# Changes to a minibinder against Helicobacter RsfS

The target is the ribosomal silencing factor RsfS from Helicobacter.

Target sequence: MNQRIETITALLDEKKAFDITHIDLSKTPYLVEDVIIATTLANKHALSLLDALKNTLKPLGEVFYQIDESNEEWIILDLGDLMIHLFTEECRKKFDLEGFLNTYKRESVHQNA

Starting binder sequence: MSHMEQFREAAKELIGVPDSELKRKKRELDFLFFKLVRKLAEELGLSTEEIVQTWREMMEIAVAVLEERKRRQ

Structure prediction before any mutation:
């Protein structure tokens, strides 16, 4: 839902996450329909963002099905058909999840061109 | 069992999943995927280039299973 994505990205921006990117995968063979990726300033900031997301979104009806905060440099939140990834800048660059997912969007349409 | 094999086995389970459960199972697989790639990268000290190759190899397994499931319907 467009409003759902806007609410989450606005909250992340308000709480000083940066490079906030939404990737719409709904017309691709990927496993989930929406991914949000944001960069955190530090592990402490990432945990603060996680708390802000839970405290703001749960009252709005969001369900956090799974949370992996075992690695504070890369926190993964499962909100159902939407995944949120919170990376430190170095971890985001190392794993390049955004680059991979974007090629999925193009490859589902342009693979054989 | 290696992380790649664990992912392959989890992905193959999608073949028999009823349509009513497919979305949930795909979400659970995606969550598992990221955890396994992270563990693999940490255990083997993978470079970014190796991680990118791992992303591609592992997720292509899941995509192939979903296409096969679709063909069986």
């Amino acid at each position: 839902m467009n409003q759902r994505i806007e609410t989450i990205t606005a909250l992340l921006d308000e709480k000083k996450a940066f490079d906030i990117t939404h990737i719409d995968l709904s017309k691709t063979p990927y496993l989930v329909e929406d991914v949000i990726i944001a960069t955190t300033l530090a592990n402490k900031h990432a945990l603060s963002l996680l708390d802000a997301l839970k405290n703001t979104l749960k009252p709005l009806g969001e369900v956090f099905y799974q949370i992996d905060e075992s690695n504070e440099e890369w926190i993964i939140l499962d909100l159902g058909d939407l995944m949120i990834h919170l990376f430190t800048e170095e971890c985001r660059k190392k794993f390049d999840l955004e680059g991979f997912l974007n090629t999925y969007k193009r490859e589902s349409v342009h693979q054989n061109a | 069992m290696s992380h790649m094999e664990q992912f392959r086995e989890a992905a193959k389970e999608l073949i028999g999943v009823p349509d009513s459960e497919l979305k949930r199972k795909k979400r659970e697989l995606d969550f598992l995927f990221f955890k396994l790639v992270r563990k693999l990268a940490e255990e083997l000290g993978l470079s970014t280039e190796e991680i990118v190759q791992t992303w591609r190899e592992m997720m292509e397994i899941a995509v192939a299973v979903l296409e096969e499931r679709k063909r069986r319907q």

All structures and binding outcomes here are computed predictions; none comes from an experiment.

## Step 1: Histidine in place of Arg38

Histidine in place of the starting binder's Arg38 would impair recognition of the target. True?

Result: True, predicted recognition is impaired. On the binder's second helix, arginine forms a salt bridge with target Asp68 and a hydrogen bond to the Trp74 backbone. Histidine touches target Asn71, Trp74 and Phe95 but makes neither bond, though that alone need not be the cause. The start remains the best design so far.

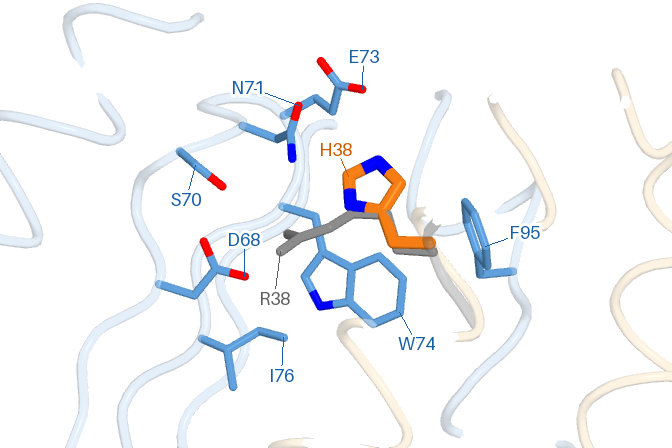
Histidine (orange) in place of binder Arg38 (gray), with target residues including Asp68, Asn71 and Trp74 in blue. The close-ups each come from a single predicted structure, whose polar contacts are dashed; the description keeps to bonds found in a majority of the models.

## Step 2: Glutamate in place of Arg38

Should I prioritize glutamate in place of Arg38 when choosing which binders to make?

Result: No particular reason; predicted binding is about the same. Glutamate gives up the salt bridge but hydrogen-bonds to target Asn71 and stays against Trp74. The bridge therefore seems dispensable, and histidine's ring may simply fit less well than a flexible chain. Arginine stays.

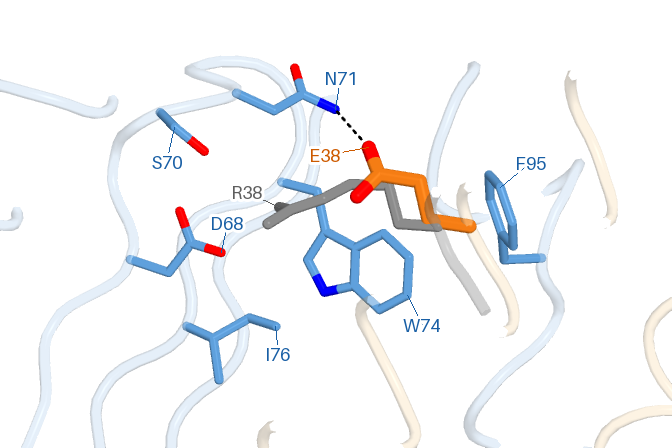
Glutamate in place of binder Arg38, near target Asp68, Asn71 and Trp74.

## Step 3: Histidine in place of Arg38, lysine in place of Ile51

Do histidine in place of binder Arg38 and lysine in place of Ile51 leave binding intact?

Result: No, they severely impair predicted binding. Ile51, on the third helix, rests against target Lys94 and Phe95, whereas lysine only grazes Lys94. Binder Thr48 also loses its hold on that residue, while His38 bonds to target Asn71 instead of Asp68. Repulsion between the lysines may add to histidine's cost. Neither change is kept.

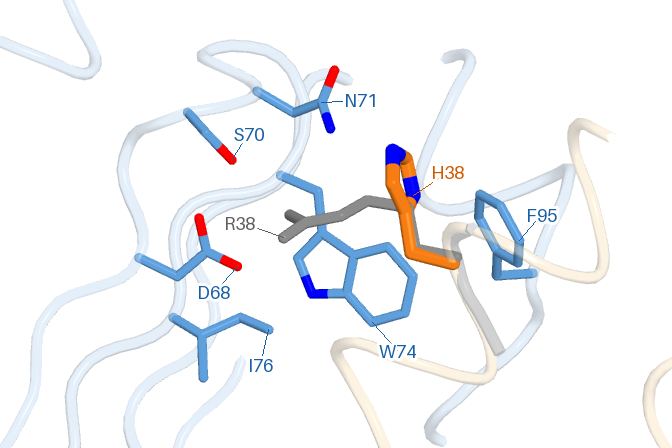
Histidine in place of binder Arg38, near target Asn71, Trp74 and Phe95.

## Step 4: Methionine in place of Glu60

How is binding affected by methionine in place of binder Glu60?

Result: It isn't, really, in the prediction. Glu60, on the third helix, has no lasting contact with the target, and methionine only brushes target Tyr104, probably burying too little surface to matter. Glutamate stays.

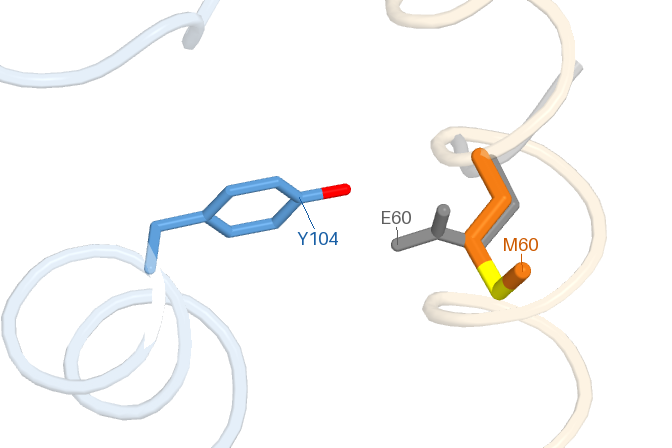
Methionine in place of binder Glu60, near target Tyr104.

## Step 5: Aspartate in place of Phe34

Aspartate in place of binder Phe34 would impair recognition of the target. True?

Result: Not true; predicted recognition stays steady. This second-helix ring lies against target Trp74, Ile76, His85 and Leu97, and aspartate retains only Trp74 and His85. New contacts elsewhere, including binder Phe33 with target Tyr30 and binder Arg56 with target Phe100, may compensate. Phenylalanine stays.

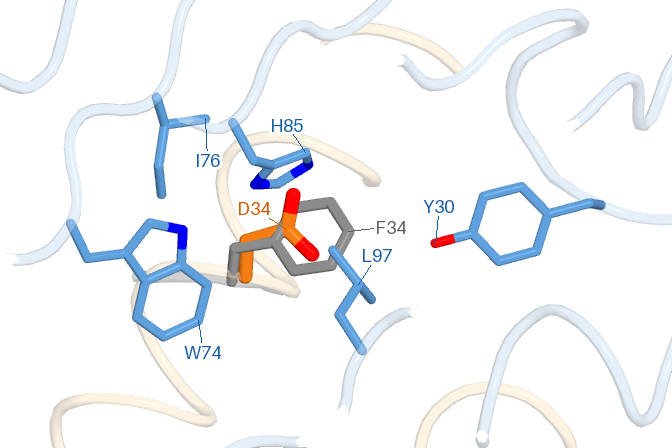
Aspartate in place of binder Phe34, near target Trp74, Ile76, His85 and Leu97.

## Step 6: Leucine in place of Glu60

Should I prioritize a binder with leucine in place of Glu60?

Result: No particular reason; computed binding is essentially unchanged. Neither side chain engages the target consistently, so the added hydrophobic surface appears to have no partner. The change is set aside.

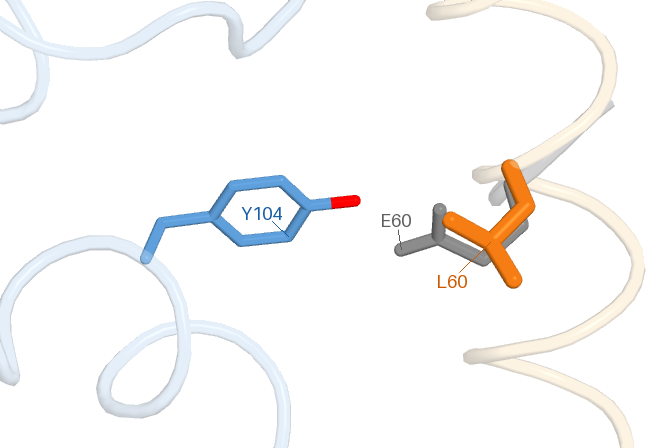
Leucine in place of binder Glu60, shown with target Tyr104.

## Step 7: Phenylalanine in place of Leu29

Does phenylalanine in place of binder Leu29 leave binding intact?

Result: No, it impairs modelled binding. Both side chains meet target Leu31 from the second helix, so the contacts do not explain the decline. Leucine stays.

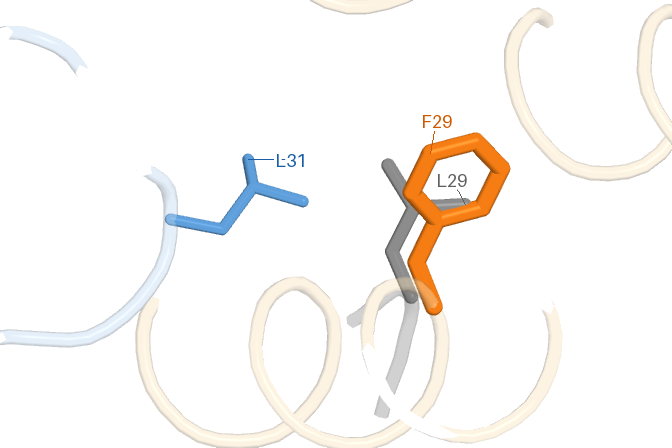
Phenylalanine in place of binder Leu29, beside target Leu31.

## Step 8: Histidine in place of Phe31

How is binding affected by histidine in place of binder Phe31?

Result: Negatively, the prediction says. From the second helix, phenylalanine covers target Gln66, Ile67, Asp68, Ile76, Asp78 and Met83, a surface formed largely by strands. Histidine hydrogen-bonds to Gln66 and Asp68 but loses Ile67, Asp78 and Met83. Those bonds may not repay the cost of taking a polar ring out of water. The change is dropped.

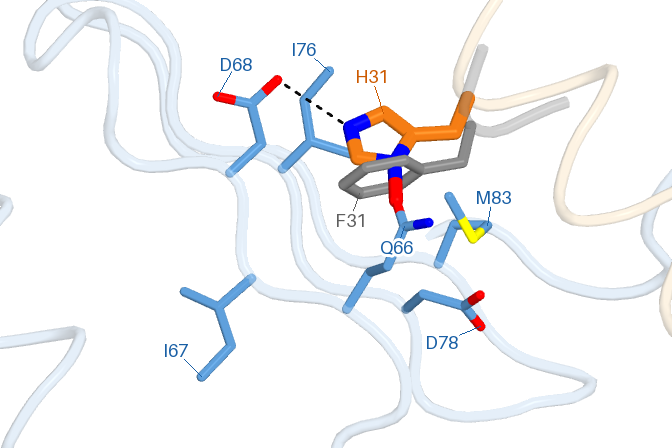
Histidine in place of binder Phe31, near target Gln66, Asp68 and Ile76.

## Step 9: Aspartate in place of Glu28, methionine in place of Phe31

Aspartate in place of binder Glu28, together with methionine in place of Phe31, would impair recognition. True?

Result: Not true; recognition is predicted to improve. On the second helix, Glu28 hardly reaches target Gln66, while aspartate hydrogen-bonds to it. Methionine covers less than phenylalanine, touching target Gln66 and Ile76, but is nonpolar and flexible. Either change could contribute, and both enter the best design so far.

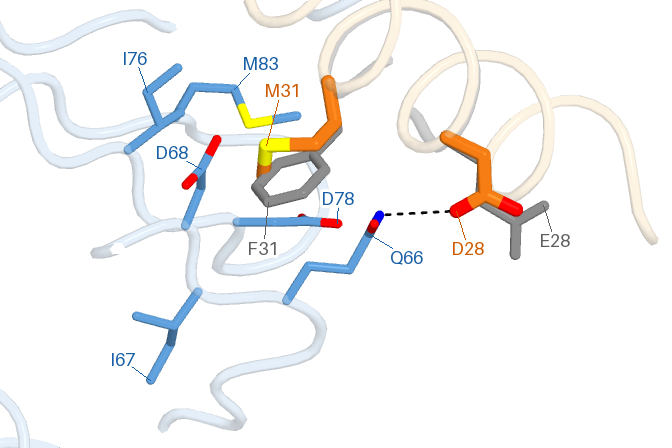
Aspartate in place of binder Glu28 and methionine in place of Phe31, near target Gln66 and Ile76.

## Step 10: Tyrosine in place of Phe34, tryptophan in place of Glu60

Should I prioritize a binder with tyrosine in place of Phe34 and tryptophan in place of Glu60?

Result: No particular reason; predicted binding roughly matches the best design so far. Tyrosine keeps phenylalanine's contacts and adds a hydrogen bond to target Tyr30. Tryptophan removes a negative charge near target Glu107 but only skims that residue and Tyr104. These apparent advantages bring no net gain, and neither change is kept.

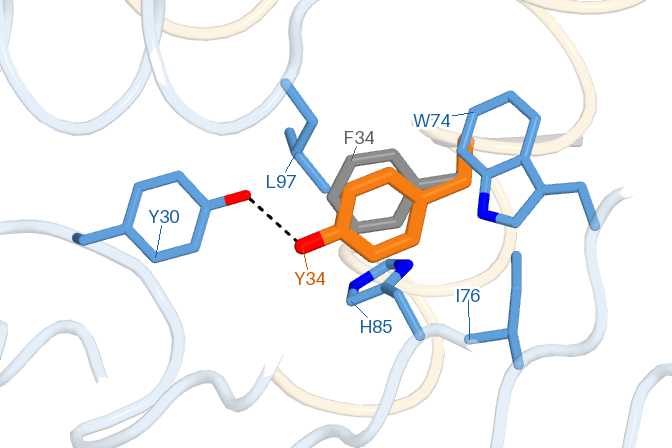
Tyrosine in place of binder Phe34, near target Tyr30, Trp74 and His85.

## Step 11: Tyrosine in place of Trp55

Does tyrosine in place of binder Trp55 leave binding intact?

Result: Yes, and it greatly improves predicted binding. At this third-helix position, both rings hydrogen-bond to the backbone of target Phe95 and nestle among Phe95, Leu97 and Phe100. Tyrosine no longer touches target Trp74, and binder Met31 takes over from Lys35 against target Asp68. The smaller ring may let the helices settle more comfortably, though the contacts alone do not explain so large a gain. Tyrosine is carried forward.

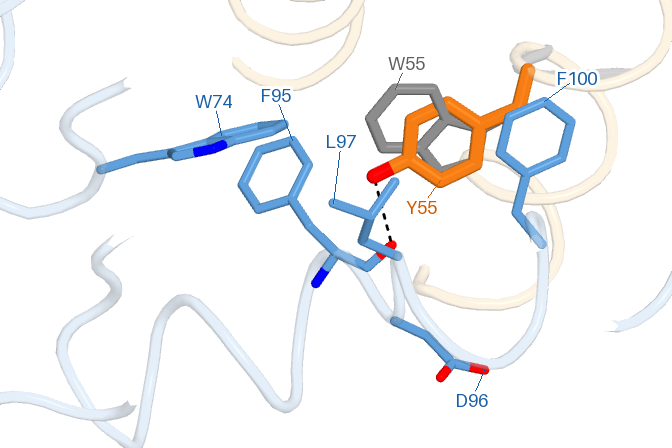
Tyrosine in place of binder Trp55, near target Trp74, Phe95, Leu97 and Phe100.

## Step 12: Histidine in place of Arg27

How is binding affected by histidine in place of binder Arg27?

Result: Hardly at all, as modelled. This second-helix arginine forms a salt bridge with target Asp78. Histidine hydrogen-bonds there instead and adds contacts with target Val32, Asp81 and Leu82, perhaps an even trade. Arginine stays.

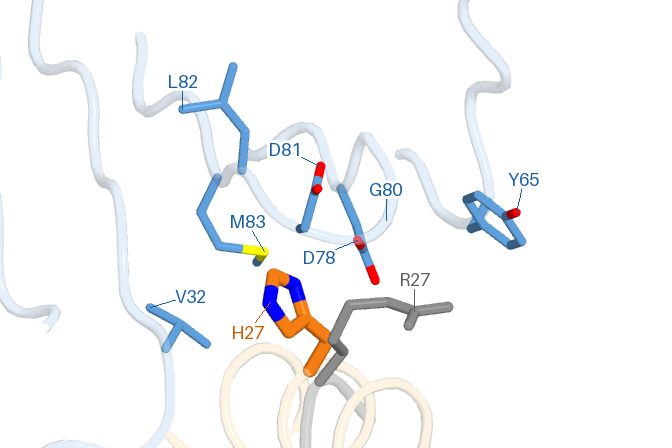
Histidine in place of binder Arg27, near target Val32, Asp78 and Asp81.

## Step 13: Lysine in place of Arg38

Lysine in place of binder Arg38 would impair recognition of the target. True?

Result: Not true; computed recognition holds steady. Also long and positive, lysine preserves the salt bridge with target Asp68 and the bond to the Trp74 backbone. It loses target Phe95, which binder Val37 now touches. Arginine is retained.

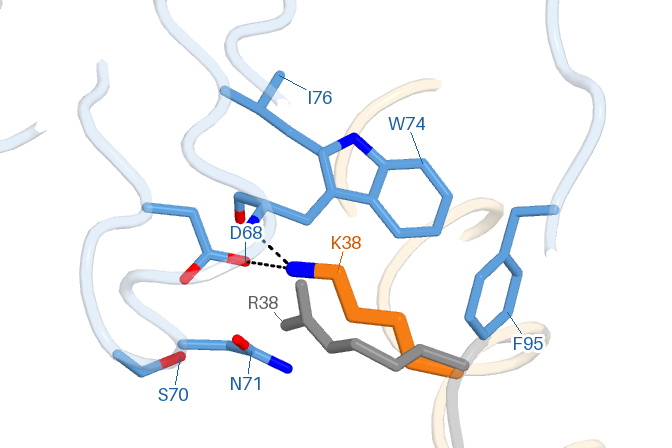
Lysine in place of binder Arg38, near target Asp68, Trp74 and Phe95.

## Step 14: Leucine in place of Asp30

Should I prioritize leucine in place of Asp30 when choosing which binders to make?

Result: Yes, prioritize it; predicted binding rises. On the second helix, aspartate hydrogen-bonds to target Tyr30 but holds a charge against the nonpolar Leu31 and Val32. Leucine gives up the bond, keeps those neighbours and reaches target Met83. A hydrophobic side chain probably suits this greasy patch better. Leucine joins the best design so far.

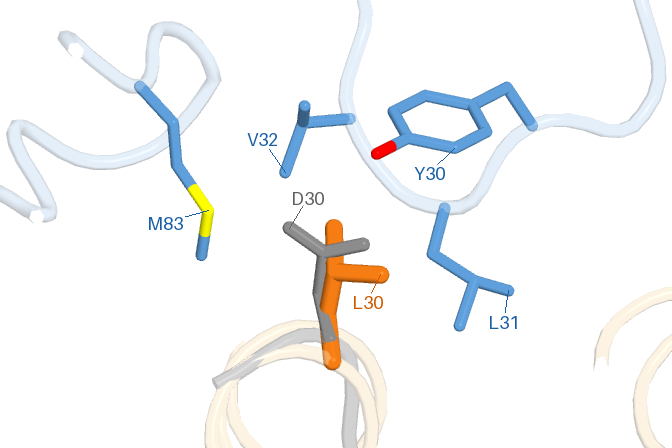
Leucine in place of binder Asp30, near target Tyr30, Leu31, Val32 and Met83.

## Step 15: Lysine in place of Arg38, alongside Leu30

With Leu30 now in the binder, does lysine in place of Arg38 leave binding intact?

Result: Yes, predicted binding is essentially untouched. Lysine again reproduces arginine's bonds to target Asp68 and Trp74. Binder Arg56 loses its salt bridge with target Glu107 at no evident cost. Arg38 stays.

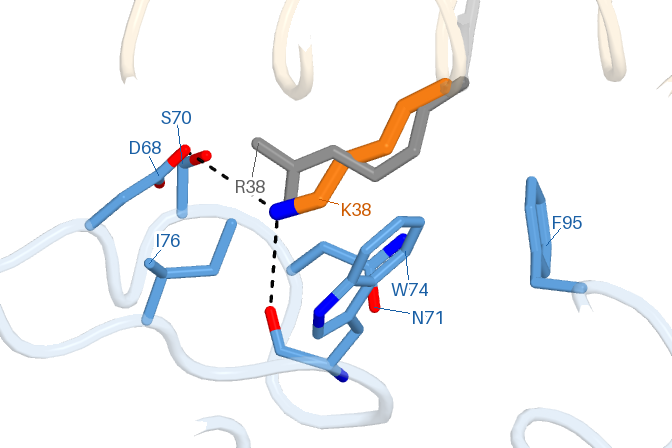
Lysine in place of binder Arg38, near target Asp68, Asn71 and Trp74.

## Step 16: Serine in place of Asp28

How is binding affected by serine in place of binder Asp28?

Result: It isn't, to judge by the prediction. Serine loses the hydrogen bond to target Gln66 and makes only glancing contact. That bond seems to matter little here, hinting that methionine contributes more in step 9, although it is not tested alone. Aspartate stays.

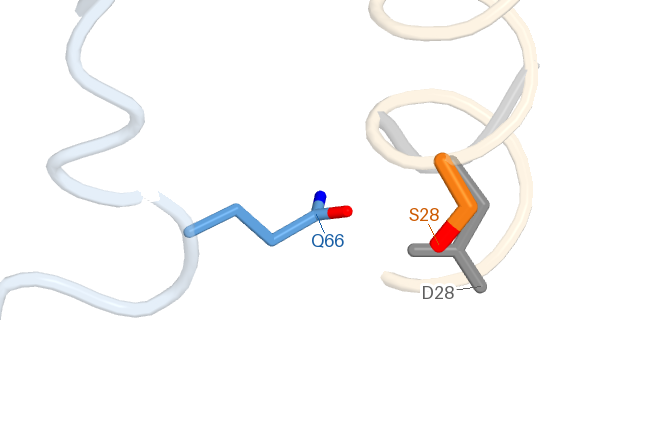
Serine in place of binder Asp28, beside target Gln66.

## Step 17: Valine in place of Lys26, glutamate in place of Thr48

Valine in place of binder Lys26, together with glutamate in place of Thr48, would impair recognition. True?

Result: True, recognition is expected to suffer. On the second helix, valine keeps lysine's contact with target Leu31. On the third, glutamate still touches target Lys94 but loses threonine's hydrogen bond to its backbone and forms no salt bridge. That loss is a plausible cause, but the two changes cannot be separated. Both are dropped.

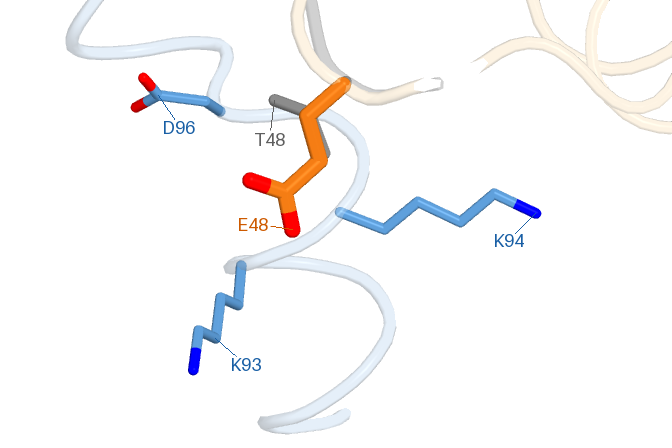
Glutamate in place of binder Thr48, near target Lys93, Lys94 and Asp96.

## Step 18: Valine in place of Arg27

Should I prioritize a binder with valine in place of Arg27?

Result: No particular reason; predicted binding barely moves. Valine still touches target Val32 and Asp78 but loses Tyr65, Gly80, Met83 and the salt bridge. Binder Arg24 now meets target Tyr65 and pairs with Asp78, which may make up the difference. Arg27 stays.

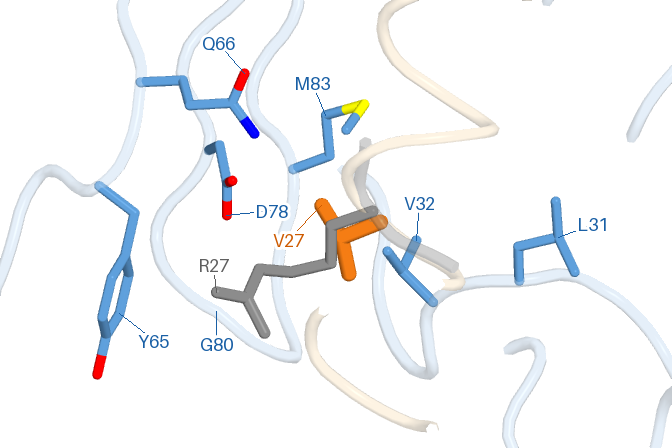
Valine in place of binder Arg27, near target Val32, Tyr65 and Asp78.

## The overall best design

The design from step 14 is best, with far better predicted binding than the start and a confidently modelled interface. It carries aspartate in place of Glu28, leucine in place of Asp30, methionine in place of Phe31 and tyrosine in place of Trp55.

Final binder sequence: MSHMEQFREAAKELIGVPDSELKRKKRDLLMLFFKLVRKLAEELGLSTEEIVQTYREMMEIAVAVLEERKRRQ

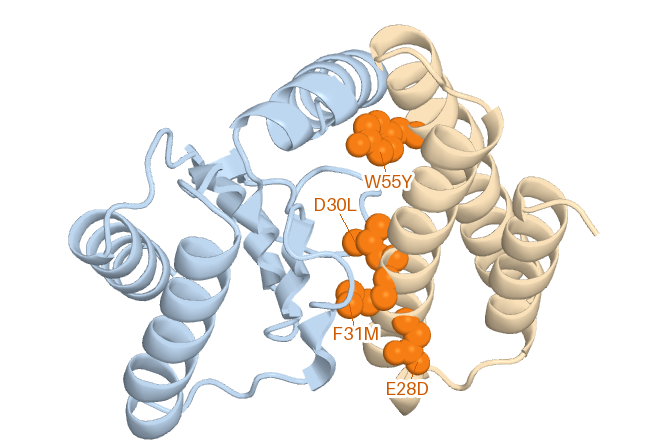
The final complex, with the target pale blue, the binder pale orange and side chains that differ from the start as orange spheres.

## What this target wants from a binder

The predictions favor well-fitted nonpolar contacts from the binder's second and third helices. The clearest preferences are tyrosine over tryptophan at binder position 55, against target Phe95, Leu97 and Phe100, and leucine at position 30, against target Tyr30, Leu31, Val32 and Met83. Binder Met31 with Asp28 is favored near target Gln66. Keeping binder Thr48 and Ile51 beside target Lys94 also looks prudent, though that evidence comes from paired changes.

Individual salt bridges appear less important: binder position 38 accepts arginine, lysine or glutamate, and position 27 accepts arginine, histidine or valine. Position 34 is tolerant despite its broad contact, and the changes at 60 offer no gain.

The predictions disfavor histidine at binder positions 31 and 38, phenylalanine at 29, valine at 26 combined with glutamate at 48, and especially lysine at 51 combined with histidine at 38.